Fitting a helical minibinder to a grapevine retrotransposon protein

An aspartate stands out on this binding site, a negative charge lodged between a methionine and a run of other greasy side chains. The target is the retrovirus-related Pol polyprotein from transposon RE1 of Vitis, or possibly just one domain of it. The structures and binding effects described here all come from computation, with nothing measured.

Target sequence: MMQLRLDFQTTKKGSLSMMDYILKLKTLVDNLAAIGEPVTNRDHILQLLGGLGADYNSMVASLTTREDEVSLHSVHTILLTHEQCLSLQNSAAEDHIIFANLTGTSYHLNNKR

The starting binder has 67 residues: PPPPRGTRAGRAARRAEKALLRFQLRVAARIFREEREKRARAGNPLTPSELEWMAERLEDLRRRIAA

That aspartate is the target's D20. It shares a helical stretch with M19, I22, L23 and K26, while another carries H73, S74, H76, T77, L80, T81 and Q84. The binder's first helix lays Q24, V27, I31 and F32 across T77, T81, Q84, L80 and M19, with E35 and K38 near D20. Its second helix brings W53 to the patch around L23, and R57, D60, L61 and R64 to the stretch from H73 to T77.

Each round edits the best binder so far, called the parent, and is judged against it. Edits always name binder residues.

Problem: Which direction does predicted affinity move with W53E/R64S?

Solution: Sharply downward, with no reliable pose to inspect. In the parent, W53 lies against the target's M19, I22, L23, K26 and H76, and R64 hydrogen bonds to S74. A charged glutamate is probably a poor substitute for that broad ring, though the shortened side chain at 64 may also matter.

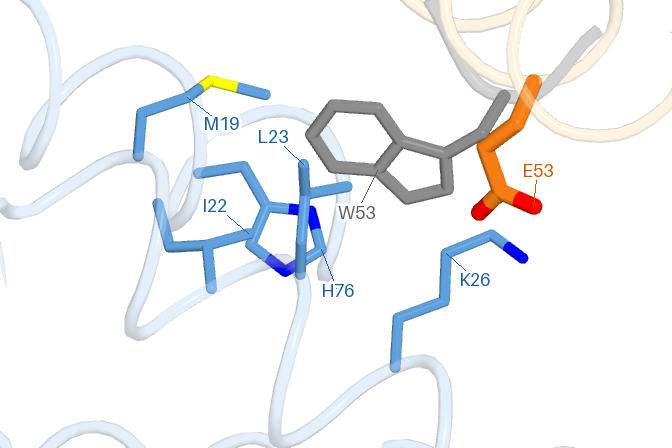
W53E laid onto the parent's pose near M19, I22, L23, K26 and H76, with the old side chain gray, the new one orange and target residues blue. Here and below, any dashes link polar atoms that lie close in one sampled model; some don't hold up in repeat predictions, and the text doesn't count them.

Problem: Does the L20M/R39D/M54F/L61E variant gain or lose predicted affinity?

Solution: It loses a great deal, and its placement is uncertain. The binder's L20 has no steady contact to give up, while R39 and M54 only graze the target's L23 and M19. L61 rests on T77, so a charge there is one suspect among the edits.

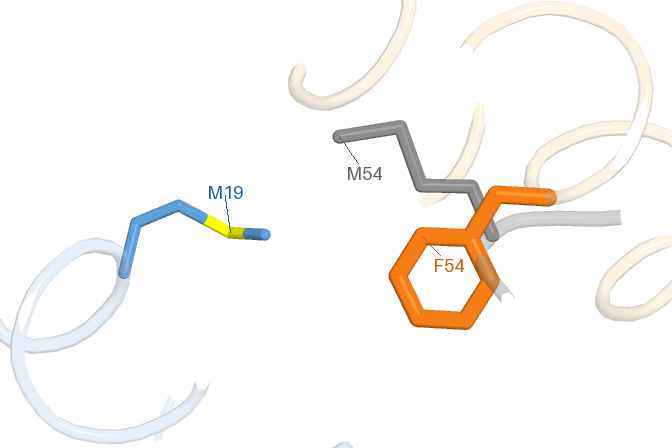
M54F laid onto the parent's pose beside the target's M19.

Problem: What's the predicted binding outcome of I31S/L61I?

Solution: A reduction, again without a trustworthy pose. The parent's I31 bridges the target's M19 and L80, and a small, polar serine would likely leave them poorly covered. L61I keeps its greasy character but changes the shape offered to T77.

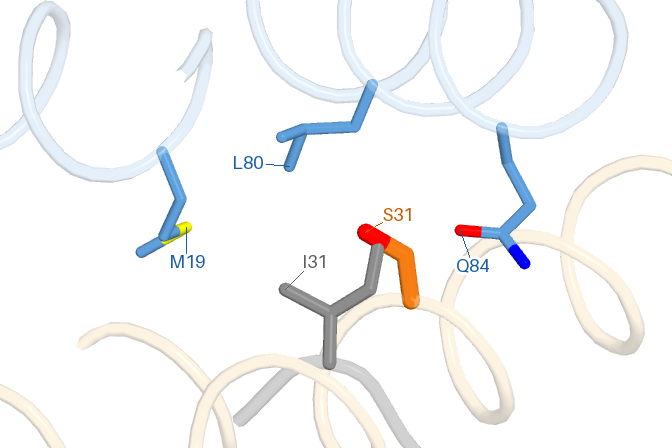
I31S with the target's M19, L80 and Q84.

Problem: Which way does K38F/R57Y move the modelled affinity?

Solution: Far downward, and the model cannot dock it convincingly. The parent's K38 forms a salt bridge with the target's D20, and R57 hydrogen bonds to H73 and H76. Phenylalanine cannot make the bridge, and a rigid tyrosine may not reach the same partners.

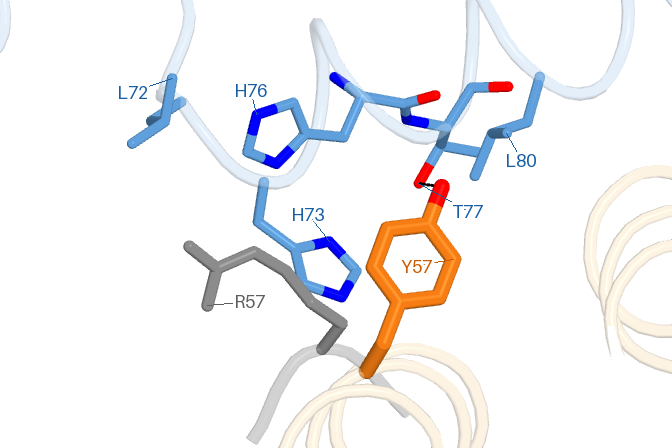
R57Y with the target's L72, H73, H76, T77 and L80.

Problem: Is the E35Y/D60R variant expected to gain or lose affinity?

Solution: It gains a great deal and becomes the parent. E35 touches the target's M19 but holds a negative charge close to D20. Y35 covers M19, D20 and L23 and hydrogen bonds to D20, plausibly turning repulsion into attraction. R60 leans on H73 as D60 does, and its share of the gain is unknown. Elsewhere, the binder's E50 meets L23 and W53 lets go of M19.

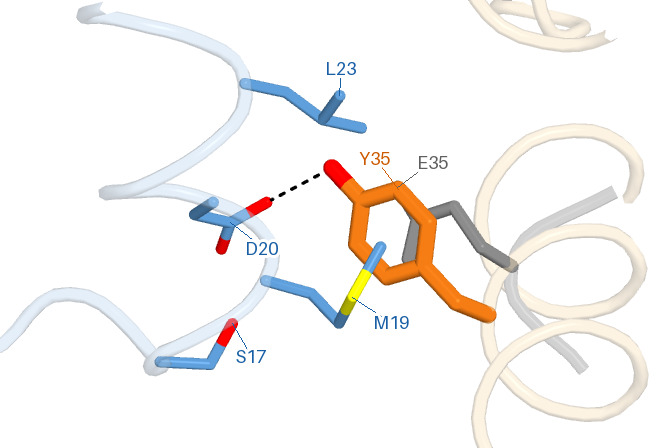
E35Y with the target's S17, M19, D20 and L23.

Problem: What's the computed binding outcome of R39Q/R57W?

Solution: A large reduction, with no dependable pose. R39 only brushes the target's L23, whereas R57 has a backbone hydrogen bond with H73 and another bond to H76. Tryptophan may be too bulky among those histidines, as tyrosine may be.

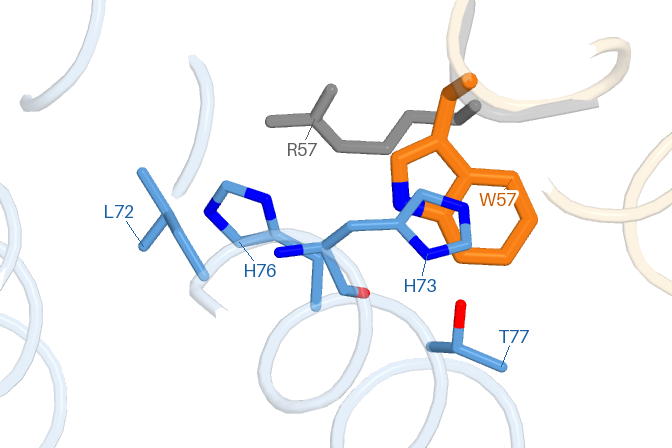
R57W laid onto the parent's pose near the target's L72, H73, H76 and T77.

Problem: In which direction is affinity predicted to move with Y35V/R60H?

Solution: Downward. V35 keeps the target's M19 but loses L23 and D20, hydrogen bond included, while W53 returns to M19. H60 still lies on H73. The visible losses point to valine being too short and lacking a hydroxyl.

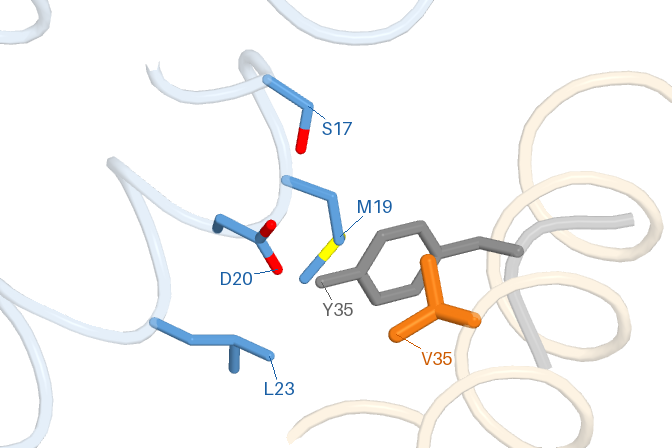
Y35V with the target's S17, M19, D20 and L23.

Problem: Compared with the parent, does R57H/R60N gain or lose modelled affinity?

Solution: It gains, and both edits carry forward. H57 gives up arginine's hydrogen bonds but nestles against the target's H73, H76 and T77, and bonds to T77. N60 maintains the contact with H73. A compact, polar ring seems to suit position 57, although the edits aren't tested separately.

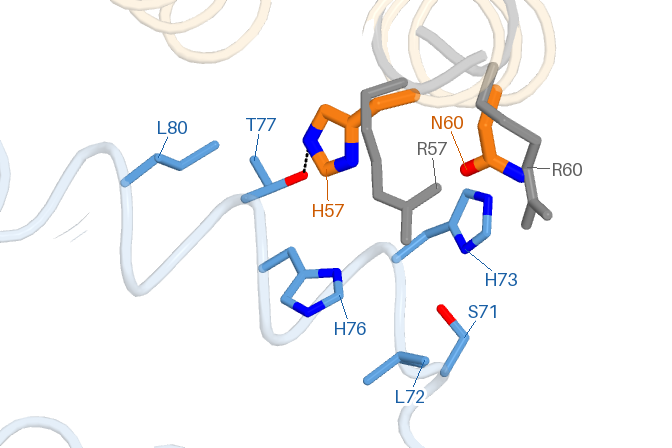
R57H and R60N with the target's S71, L72, H73, H76, T77 and L80.

Problem: What binding outcome is expected from L46W/W53Y/H57S/R64G?

Solution: A reduction, and the binder shifts. W46, in the loop, reaches the target's M19 and L23 where leucine only skims L23. Y53 bonds to H76 and touches K26 and H73 but abandons I22 and L23. S57 bonds to H73 while losing H76 and T77, and G64 drops arginine's faint contacts. Q24 also leaves T77. New contacts from M54 and E56 apparently don't compensate.

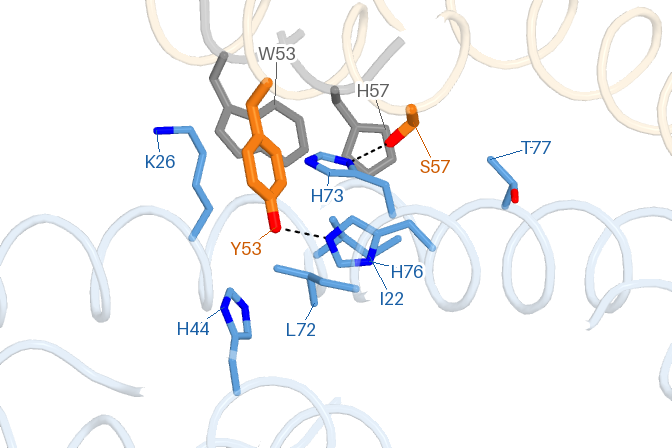
W53Y and H57S with the target's I22, K26, H44, L72, H73, H76 and T77.

Problem: Where does predicted affinity go with Y35S/S49Y/H57R/L61Q?

Solution: Steeply down, leaving no credible pose. The edits replace the binder side chains that hydrogen bond to the target's D20, K26 and T77, along with a leucine just grazing T77. Losing Y35's ring is a likely cost, but blame can't be divided.

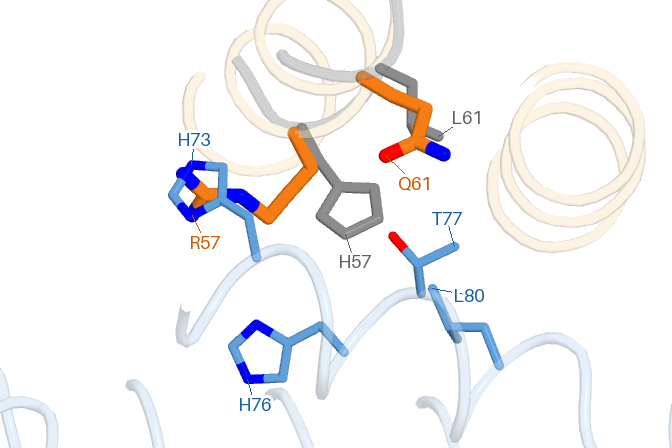
H57R and L61Q laid onto the parent's pose near the target's H73, H76, T77 and L80.

Problem: Does the F32L/E50R variant gain or lose affinity in the model?

Solution: It loses heavily and finds no convincing placement. F32 spans the target's M19 and L80, which a smaller leucine may fill less well. E50 rests on L23, and an arginine there could bring positive charge close to K26.

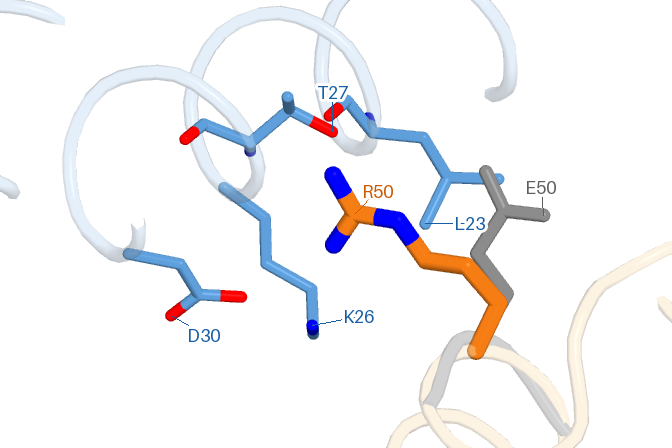
E50R laid onto the parent's pose near the target's L23, K26, T27 and D30.

Problem: What's the modelled binding outcome of E50K/H57R?

Solution: A large reduction, with the pose unresolved. Lysine reverses the charge beside the target's L23, and arginine displaces the histidine bonded to T77. Arginine at 57 docks well enough in earlier parents, which casts suspicion on a positive charge at 50 without proving it.

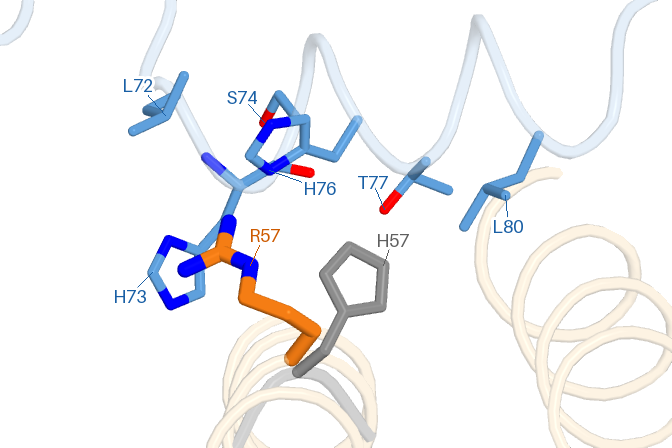
H57R laid onto the parent's pose near the target's L72, H73, S74, H76, T77 and L80.

Problem: Which direction does computed affinity take with Y35W/S49D/N60Y/L61F?

Solution: Strongly downward, with a shift in pose. W35 touches the target's S17, M19 and D20 but loses L23 and the D20 hydrogen bond, and D49 loses serine's bond to K26. Y60 adds a bond to S71, F61 settles on H73 and T77, and M54 and E56 gain contacts. However, V27 leaves Q84, I31 leaves M19 and H57 no longer sits against T77. The larger rings may push the binder out of position.

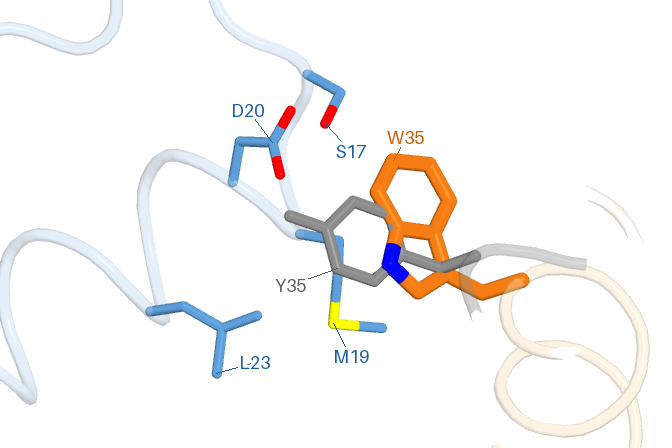
Y35W with the target's S17, M19, D20 and L23.

Problem: Is I31F/R64N predicted to gain or lose affinity?

Solution: It loses. F31 keeps isoleucine's contacts with the target's M19 and L80 and adds Q84, while W53 and M54 pick up M19. N64 grazes H73 but no longer S74. The contacts don't explain this decline.

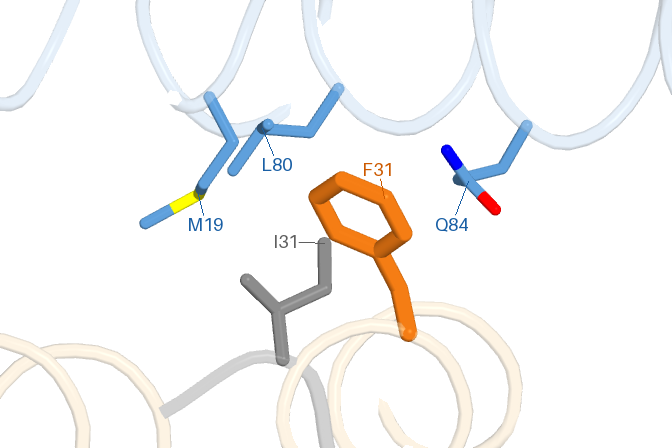
I31F with the target's M19, L80 and Q84.

Problem: What's the expected binding outcome of H57I/L61H?

Solution: A reduction. I57 still touches the target's H73 and H76, but its nonpolar side chain cannot keep the hydrogen bond to T77. H61 presses on T77 more than leucine does, and W53 regains M19, yet neither seems to replace that polar link.

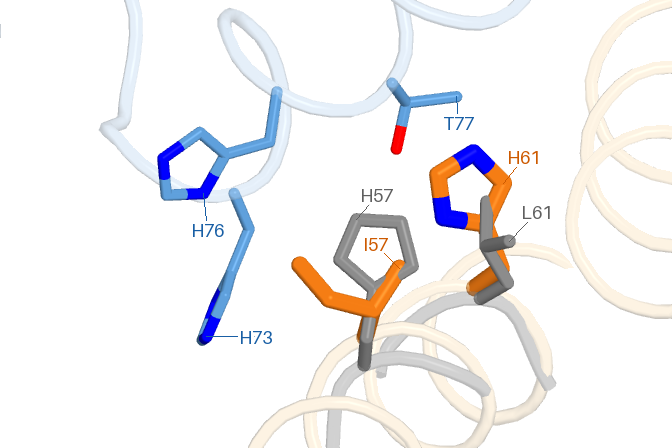
H57I and L61H with the target's H73, H76 and T77, the parent laid onto the new pose.

Problem: How does predicted affinity move with Y35E/H57R?

Solution: A long way down. Both edits restore starting residues. E35 touches the target's M19 and L23 but again puts like charge beside D20, and R57 trades T77 for hydrogen bonds to H73 and H76. W53 and M54 gain M19. The drop supports the value of Y35 and H57 as a pair.

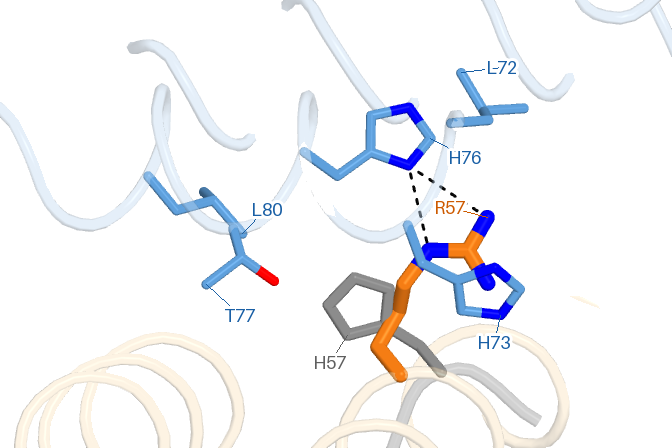
H57R with the target's L72, H73, H76, T77 and L80.

Problem: Does the A28V/T47S/E50Q/N60R variant gain or lose computed affinity?

Solution: It gains, and becomes the parent. V28 reaches the target's L80, where alanine makes no steady contact, plausibly extending the greasy interface. Q50 keeps L23 without a charge, R60 keeps H73, and position 47 in the loop stays clear of the target. The gain belongs to the set, and comes despite S49 losing its K26 bond and H57 easing its packing against T77.

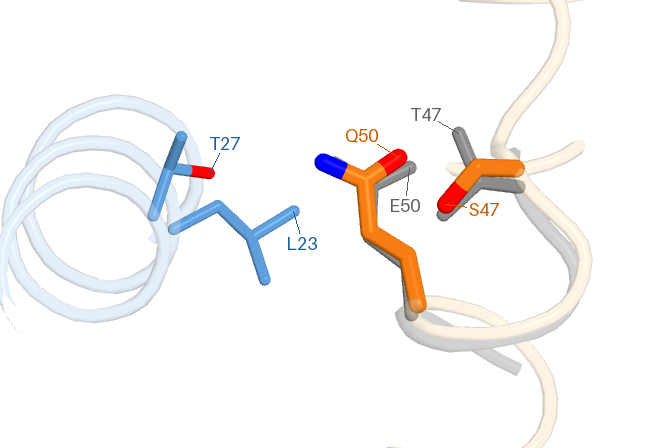
E50Q and T47S with the target's L23 and T27.

Problem: What's the predicted binding outcome of V27P/Y35L?

Solution: A large reduction, and the binder moves. P27 loses valine's hold on the target's T81 and Q84, and proline may also distort the helix. L35 retains only M19, giving up D20 and L23. W53 swaps L23 for M19 and R64 bonds to H73, evidently too little to make up the difference.

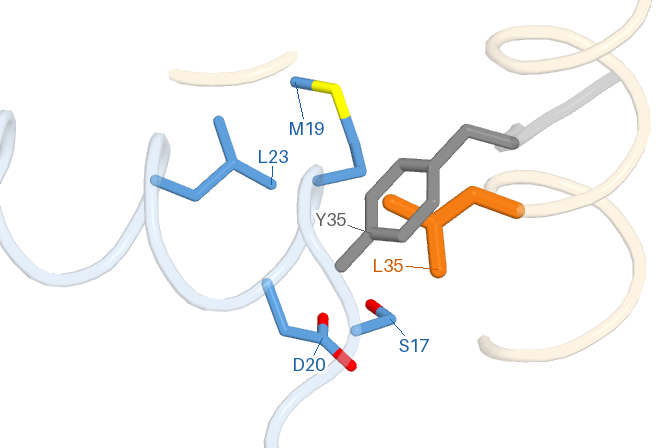
Y35L with the target's S17, M19, D20 and L23.

The best design overall carries A28V/E35Y/T47S/E50Q/R57H/D60R. It has a confidently modelled interface and is predicted to bind far better than the start.

Final sequence: PPPPRGTRAGRAARRAEKALLRFQLRVVARIFREYREKRARAGNPLSPSQLEWMAEHLERLRRRIAA

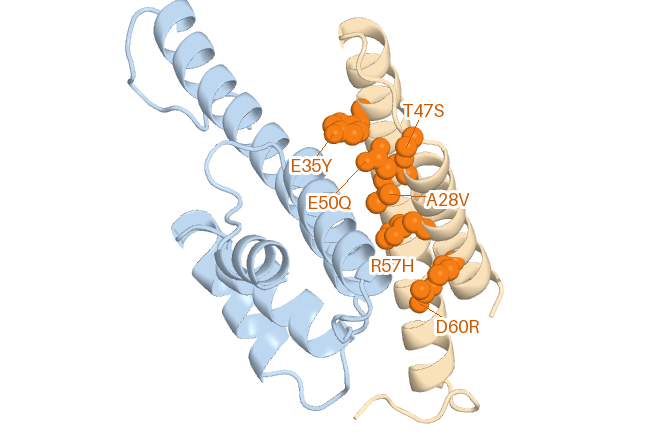
The final complex, with the target pale blue, the binder pale orange and side chains that differ from the start as orange spheres.

So what does this target want? Edits always come in groups here, so preferences at single positions are inferences. The predictions favor a greasy first helix, with the binder's V28, I31 and F32 covering the target's L80, the latter two also on M19, and Q24 and V27 along T77, T81 and Q84. At 35 they favor tyrosine, whose ring covers M19 and L23 and whose hydroxyl suits D20.

On the second helix, they favor a broad tryptophan at 53 over I22, L23, K26 and H76, and a compact histidine at 57 that touches H73 and hydrogen bonds to T77. Neutral glutamine suits 50, beside L23. Position 60 accepts arginine or asparagine against H73, with leucine best left at 61.

The predictions argue against negative charge beside the target's D20, positive charge at binder position 50, large aromatics at 57, serine or phenylalanine at 31, and proline in the first helix. Added bulk earns little when it shifts the binder away from the contacts it already has.